Nanobody mutations against a DUF3883 domain-containing protein from Limosilactobacillus reuteri

Target: MTGLQGEHFVMKYERNQLKGYKKLQHKIEQVSVTKGDGLGFDVLSFNTDGSEKHIEVKTTTDKKNTPFHISQNELLYSKEESSSYWLYRVYDLNGDPKIKKYHGNLENYFSFTPTSYISSEKETR

Starting nanobody, numbered sequentially along the chain: QVQLVESGGGSVQAGGSLRLSCAASGYLSDLALVAWFRQAPGKGDERVAVIFTRSGITNYADSVKGRFTISQDNAKNTVYLQMNSLKPEDTALYYCASVGRGTRPGGGVNWGQGTQVTVSS

Backbone model:
């Protein structure tokens, strides 16, 4: 719920940023709704020159420095497609929502702590 | 707008192998990635594999690691999914998706129609 509200806020923000560029504005897409988390970002948008923005949205009702979770695929995407990749932190969602934007490889901006493990039965013999 | 056409689906017995193809109408070098998804009856979509077309780096769902291999042939603008040691739970409609490279105009998110894979016991 919070995540979808944040994505809606980003969709509205991006449409406004492309005011006057109707062909690009029409192409903005909430990719996470059509395929979930499979592609490694949530919103497809554009710069005014037509180049694509691949936006991951992380939302909180709290302050912008609140820790957030990121998948291995999302982090890998930020490294492999750093020129097009953006992280938008939507914060203070239920008050006066704001966006902090980060462009490119997320390893340049954040420290990461592993939080889960995949378990497999060991091979015997 | 890149169009994607899947082929190679079919019926196979458990333990068997199939190779799926995802043929792109444009250059793979204009894409950021190609991914394979599957949709089993009564289930949501699952991403099974992804390849980043410039670097060749791949990632897989846990359910298929060690059995499936994604690869690309840039000369044919085709991405493959080699599926080995198939199980009945791998039965699904398999389809590919692509994302355009964000430093180039156009591309967007594109989806194929899918190819059916059926694995019998």
């Amino acid at each position: 719920m919070t995540g979808l509200q944040g994505e809606h806020f980003v969709m509205k923000y991006e449409r406004n940023q492309l005011k006057g560029y109707k062909k690009l504005q029409h192409k903005i897409e909430q990719v996470s709704v059509t395929k979930g988390d499979g592609l490694g970002f949530d919103v497809l948008s554009f710069n005014t020159d037509g180049s694509e923005k691949h936006i991951e949205v992380k939302t909180t009702t709290d302050k912008k420095n609140t820790p957030f979770h990121i998948s291995q695929n999302e982090l890998l995407y930020s490294k492999e497609e750093s020129s097009s990749y953006w992280l938008y932190r939507v914060y203070d969602l239920n008050g006066d929502p704001k966006i902090k934007k980060y462009h490119g490889n997320l390893e340049n901006y954040f420290s990461f702590t592993p939080t889960s493990y995949i378990s497999s039965e060991k091979e015997t013999r | 707008q890149v169009q994607l056409v899947e082929s190679g689906g079919g019926s196979v017995q458990a333990g068997g192998s199939l190779r799926l193809s995802c043929a792109a109408s444009g250059y793979l070098s204009d894409l950021a990635l190609v991914a394979w998804f599957r949709q089993a009856p009564g289930k949501g979509d699952e991403r099974v594999a992804v390849i980043f077309t410039r670097s060749g780096i791949t990632n897989y769902a846990d359910s298929v690691k060690g059995r499936f291999t994604i690869s690309q042939d840039n000369a044919k603008n085709t991405v493959y999914l080699q599926m080995n040691s198939l199980k009945p739970e791998d039965t699904a409609l398999y389809y590919c998706a692509s994302v355009g490279r964000g430093t180039r105009p156009g591309g967007g998110v594109n989806w194929g129609q899918g190819t059916q894979v059926t694995v019998s016991s």

All structures and binding effects described here were computed, and none was measured in a laboratory.

1. In a word, the predicted effect of G108Y on the starting design, the first incumbent, was negative. The binder's G108, in CDR3, had hydrogen-bonded through its backbone to E52 on a target strand. The mutant could not be placed reliably, perhaps because a tyrosine ring needs room that this close backbone approach does not offer.

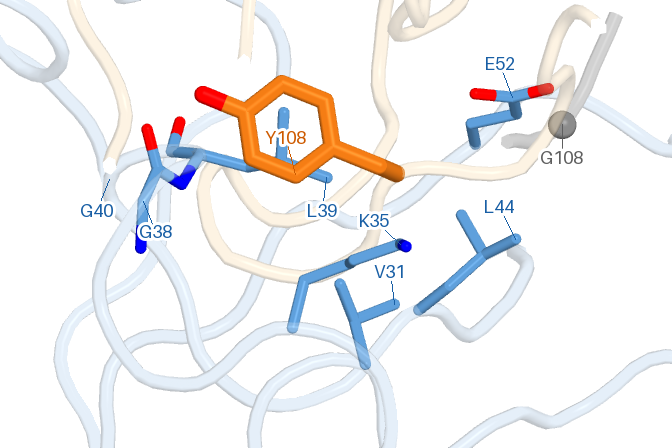
G108Y laid onto the earlier design's pose, with the old residue gray, the new one orange and target residues, including L39, L44 and E52, blue. The close-ups each come from a single predicted structure, whose polar contacts are dashed; some don't hold up in repeat predictions, and the text doesn't count them.

2. Given L33F+R101K, the binder was expected to fall short of the incumbent in binding. L33 in CDR1 had rested against the target's helical Y77, and R101 in CDR3 had formed a salt bridge with the target's E81. With no dependable mutant complex, this result alone could not separate the bulkier ring from the shorter basic side chain.

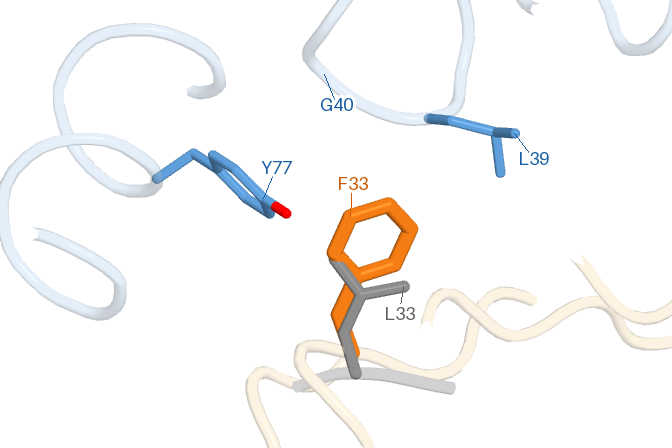
L33F beside target residues L39, G40 and Y77.

3. With the incumbent as the baseline, S55G+G108F lowered predicted affinity. The change in CDR2 removed the hydroxyl of S55, which had hydrogen-bonded to the target's E80, while CDR3 again received a ring where its backbone met the target's E52. The binding mode became uncertain. The result echoed G108Y, but neither mutation was isolated.

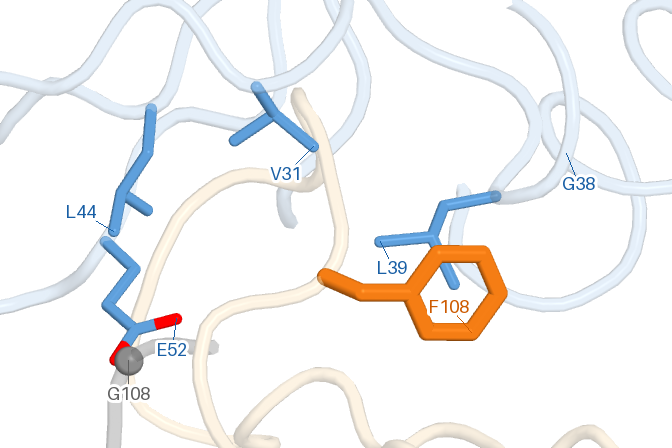
G108F laid onto the earlier design's pose, near target residues V31, L39, L44 and E52.

4. After R101K, the binder was predicted to hold the target more tightly, and this mutant became the incumbent. The salt bridge to the target's E81 disappeared, leaving the lysine only grazing E52, while the binder's F52 gained contact with E81. That packing may have been worth more than the ion pair. The result also pointed to L33F as the liability in mutant 2.

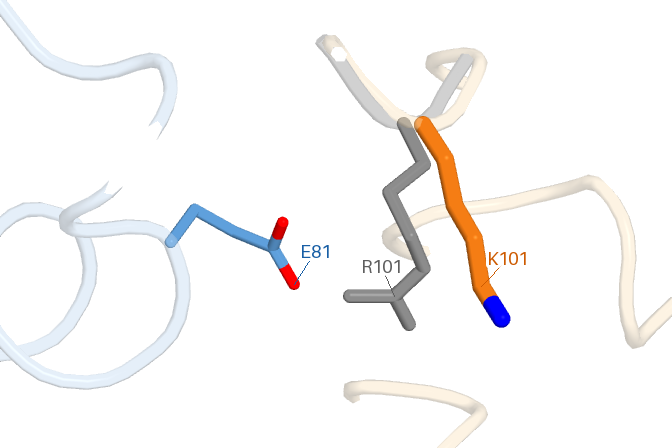
R101K with the target's E81.

5. With T103R, the complex was predicted to form less readily. T103 in CDR3 had only brushed the target's S51, S83 and S84. The arginine lay along D49, G50 and S51 and hydrogen-bonded to the D49 backbone, and the binder's K101 gained a salt bridge to E81. These apparently useful contacts did not explain the decline.

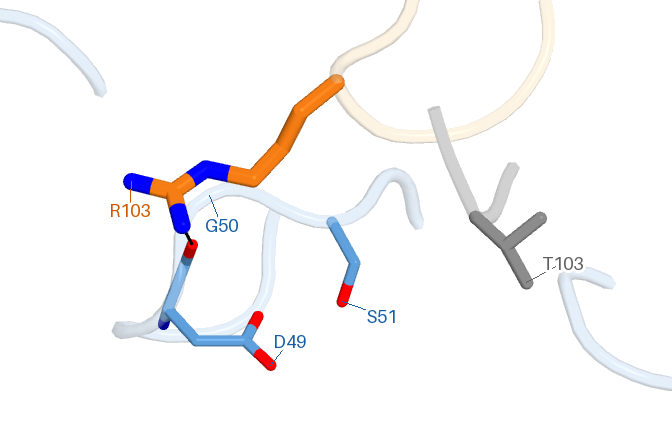
T103R near target residues D49, G50 and S51, with the old binder laid onto the new pose.

6. The computed verdict on V50T+V109N was much worse. V50 in CDR2 had made only glancing contact with the target's N73, whereas V109 in CDR3 had packed against V31 and L39. No trustworthy complex emerged. An amide on that hydrophobic patch was a plausible cause, although both valines had turned polar at once.

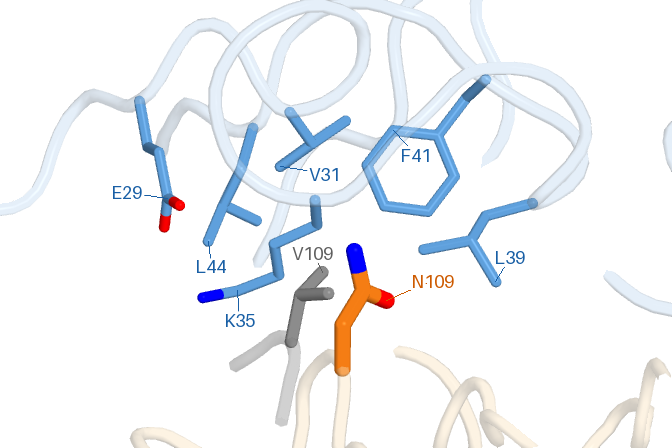
V109N among target residues including V31, L39, F41 and L44.

7. Given T103N, the mutant was expected to bind less well than the incumbent. The asparagine settled against the target's S51, which threonine had only skimmed, and K101 again paired with E81. However, the binder's F52, I57 and V99 lost their contacts with the target's E81, E80 and H54, respectively. A local gain seemed to have cost packing elsewhere.

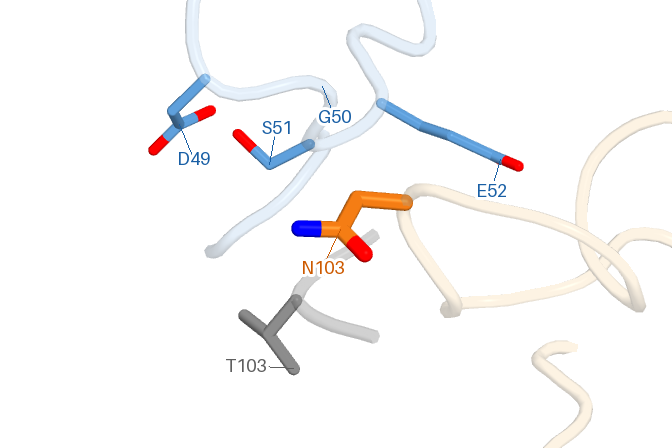
T103N near target residues D49, G50, S51 and E52, with the old binder laid onto the new pose.

8. Relative to the incumbent, V50I reduced predicted affinity. The longer CDR2 side chain reached toward the target's L39 as well as N73, but met both only lightly. The added hydrophobic bulk bought no firm packing, and the contacts gave no clear reason for the loss.

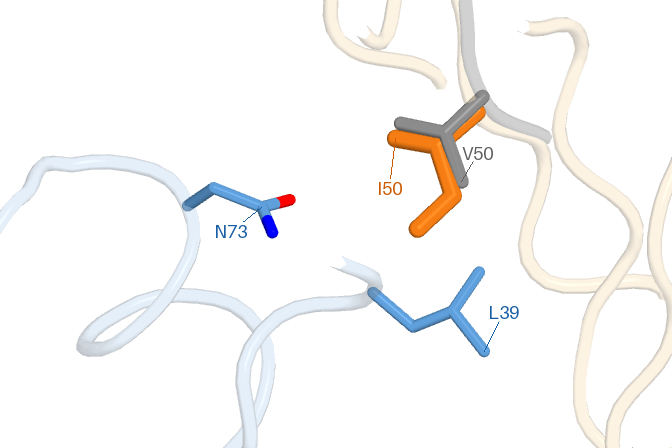
V50I with target residues L39 and N73.

9. After V99I+G102L, the modelled hold on the target was far looser. In CDR3, V99 had nestled against the target's L39, F41 and H54. G102 had made a backbone-to-backbone hydrogen bond with E52 and another from its backbone to S84. The mutant had no credible placement. Either enlargement could have crowded this snug region or bent the loop away from the target strand.

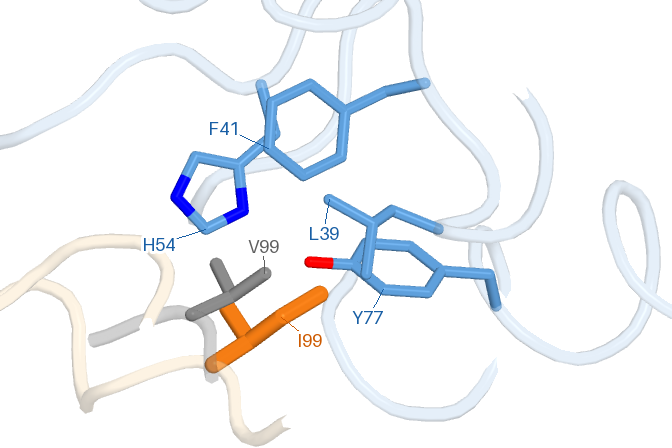
V99I among target residues L39, F41, H54 and Y77.

10. With G100D+V109A, the complex was expected to form far less readily. G100 in CDR3 had lain just within reach of the target's E52 and H54, so aspartate would bring one acid near another. Alanine would also trim the side chain covering the target's V31 and L39. The complex was too uncertain to show which mattered.

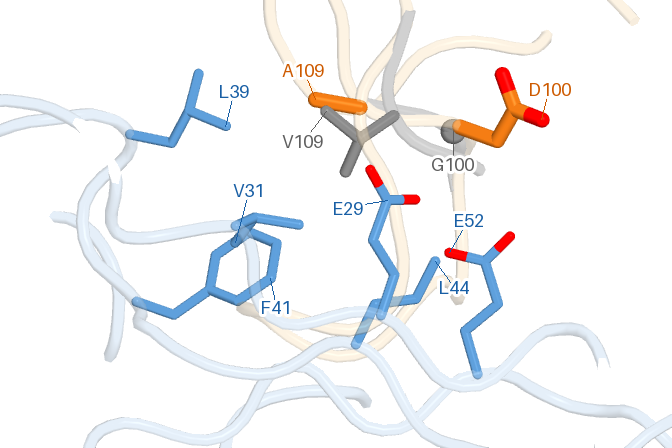
G100D+V109A laid onto the earlier design's pose, near target residues including V31, L39 and E52.

11. L33P was, in short, much worse for predicted binding. The leucine had leaned on the target's Y77, and without it the binder found no well-defined position. Proline has less reach and constrains the backbone. Taken with L33F, this suggested that the site suited the size and shape of leucine, and that hydrophobicity alone was insufficient.

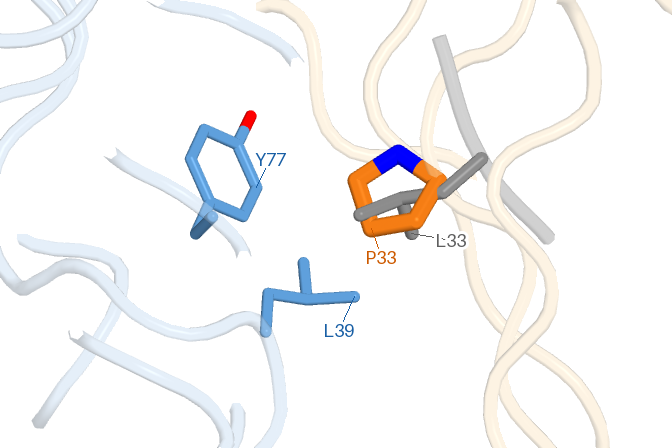
L33P beside target residues L39 and Y77.

12. Given F52L, the mutant was expected to fall far below the incumbent in binding. The binder's F52, in CDR2, had spanned L76, Y77 and E80 on a target helix, along with the adjoining E81. The leucine mutant could not be positioned with any certainty, probably because a smaller, branched side chain cannot cover that surface as a flat ring does.

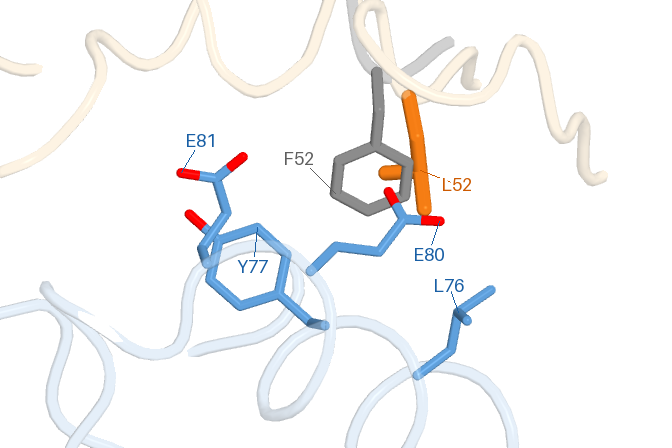
F52L against target residues L76, Y77, E80 and E81.

13. Against the incumbent, G100A sharply lowered predicted affinity. Like glycine, alanine only grazed the target's E52 and H54, and the binder's R54 even gained a salt bridge to E80. Yet the binder's F52, I57 and V99 lost the same packing as in mutant 7. A single methyl group may have reshaped CDR3 enough to shift the binder, which would also fit the result for the G100D pair.

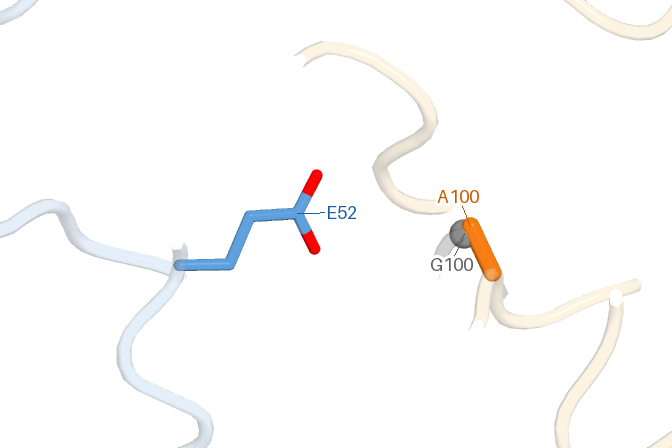
G100A beside the target's E52.

14. After V50T, the binder was modelled as gripping the target more tightly, and this mutant became the incumbent, retaining R101K. Threonine touched the target's N73 as lightly as valine had. Elsewhere, the binder's N59 gained packing on N73 and its W111 on V33, while its R47 lost a hydrogen bond to N73. Considering V50I too, a small polar residue may better suit the neighborhood of the target's amide. The gain also implicated V109N in mutant 6.

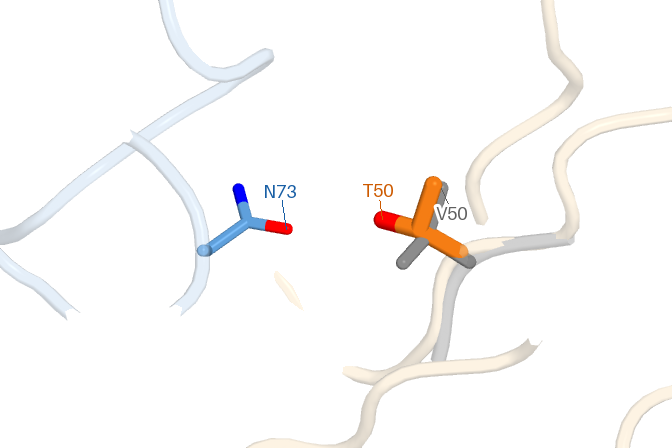
V50T beside the target's N73.

15. With N59R, the complex was predicted to form much less readily. N59 in CDR2 had packed against the target's N73 and L76. Arginine kept the L76 contact and hydrogen-bonded to Q72 and N73. In the binder's framework, R47 gained a hydrogen bond to the target's G38 backbone, and Y95 and W111 met K35. However, the binder's F37, F52 and W111 parted from T34, E81 and V33, respectively. The long side chain may have pushed the binder into a poorer overall fit.

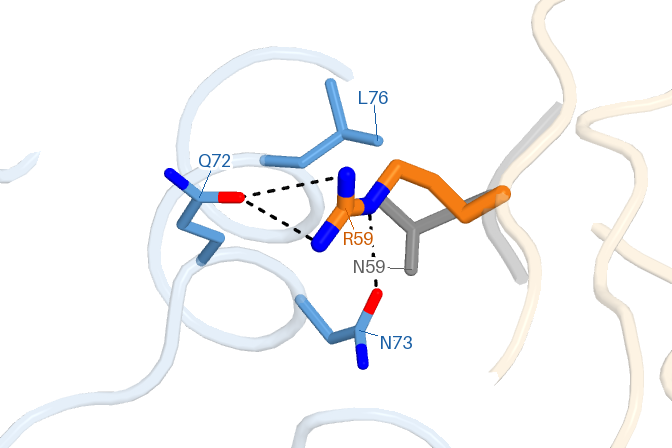
N59R with target residues Q72, N73 and L76.

16. The one-word forecast for K101R+T103R was better, and this mutant became the incumbent, retaining V50T. Both CDR3 positions had been making only faint contact with the target. The restored R101 now packed against E81 without a salt bridge, while R103 lay along D49, G50 and S51 and hydrogen-bonded to the D49 backbone. R103 had made the same contacts in mutant 5, so its value apparently depended on R101, T50 or both. Neither mutation could be credited alone.

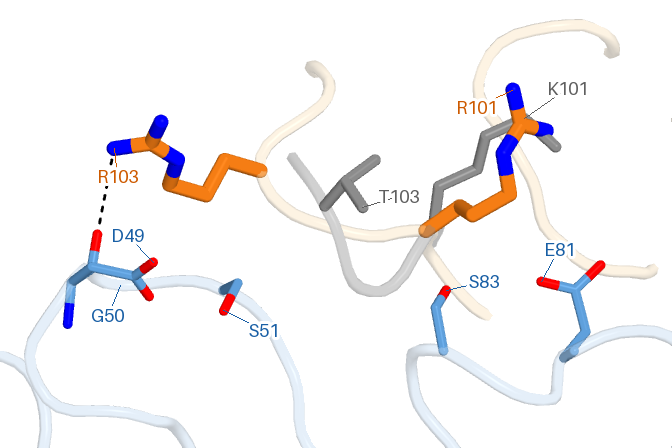
K101R+T103R with target residues D49, G50, S51, E81 and S83.

17. Given A32V+S55A, the mutant was expected to trail the incumbent badly in binding. A32 in CDR1 had sat against the target's E81, and S55 in CDR2 had hydrogen-bonded to E80. No reliable complex was obtained. Crowding by valine and loss of the serine hydroxyl were both plausible causes, and the pair left them unresolved.

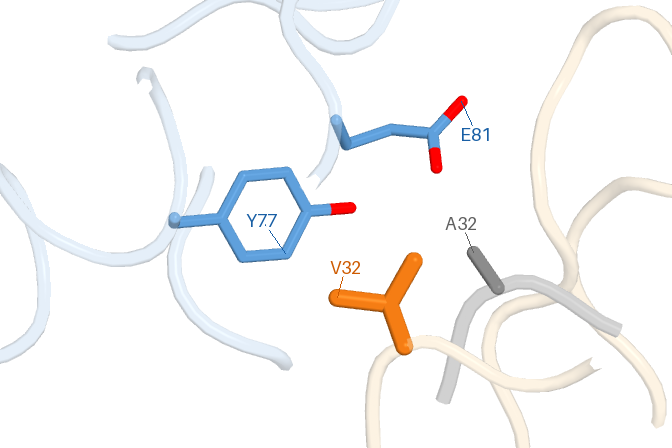
A32V near target residues Y77 and E81.

18. Compared with the incumbent, R103G greatly reduced predicted affinity. Glycine kept no lasting contact where arginine had engaged the target's D49, G50 and S51. The binder's V99 also left H54, and G102 lost its backbone bond to E52, although R101 regained its salt bridge to E81. In this background, R103 appeared to steady the neighboring stretch of CDR3, and glycine's flexibility may have added to the damage.

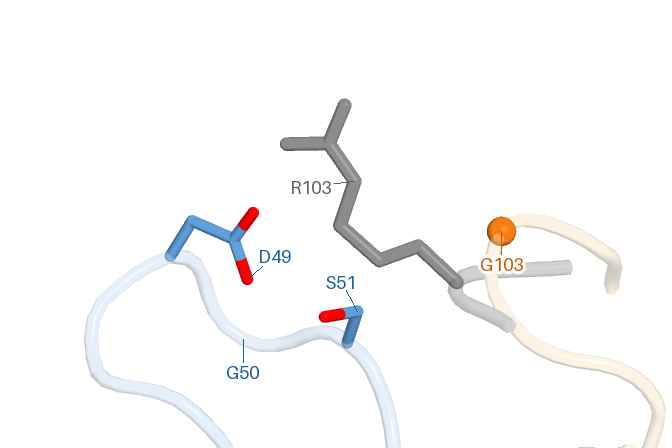
R103G beside target residues D49, G50 and S51.

The best design overall was mutant 16, which had a confidently modelled interface and was predicted to bind far better than the start. Because position 101 had returned to arginine, its net change was V50T+T103R.

Final nanobody: QVQLVESGGGSVQAGGSLRLSCAASGYLSDLALVAWFRQAPGKGDERVATIFTRSGITNYADSVKGRFTISQDNAKNTVYLQMNSLKPEDTALYYCASVGRGRRPGGGVNWGQGTQVTVSS

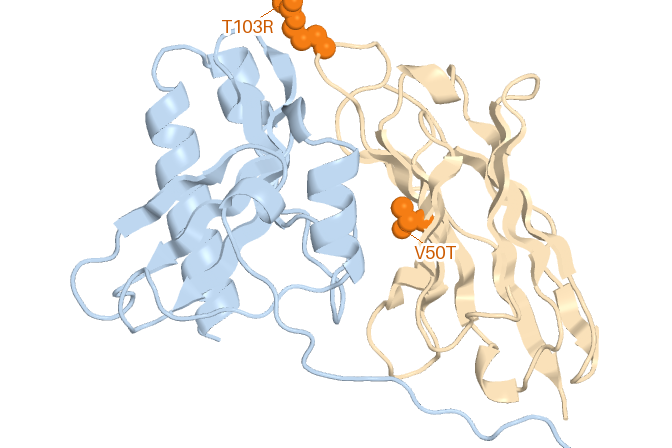
The final complex, with the target pale blue, the binder pale orange and the side chains that differ from the start as orange spheres.

On the target's L76, Y77, E80 and E81 face, the predictions favored the binder's aromatic F52 and aliphatic L33, with a small polar T50 and a compact N59 near the target's N73. A32, S55 and I57 completed this face, though none was tested alone. The target's V31, L39, F41 and H54 were covered by the binder's V99 and V109, with framework F37 and W111 also on L39, and V109 appeared to need its nonpolar side chain.

Along the target's E52 strand, the predictions favored keeping the binder's glycines at 100, 102 and 108, with the evidence for G102 coming only from a paired change. Arginine at 103 was favored in the company of R101 and T50. The changes to avoid were added bulk at these glycines, loss of the F52 ring, and new polar bonds gained at the expense of existing packing. In particular, every mutant that gained a salt bridge from position 101 to the target's E81 was predicted to bind worse.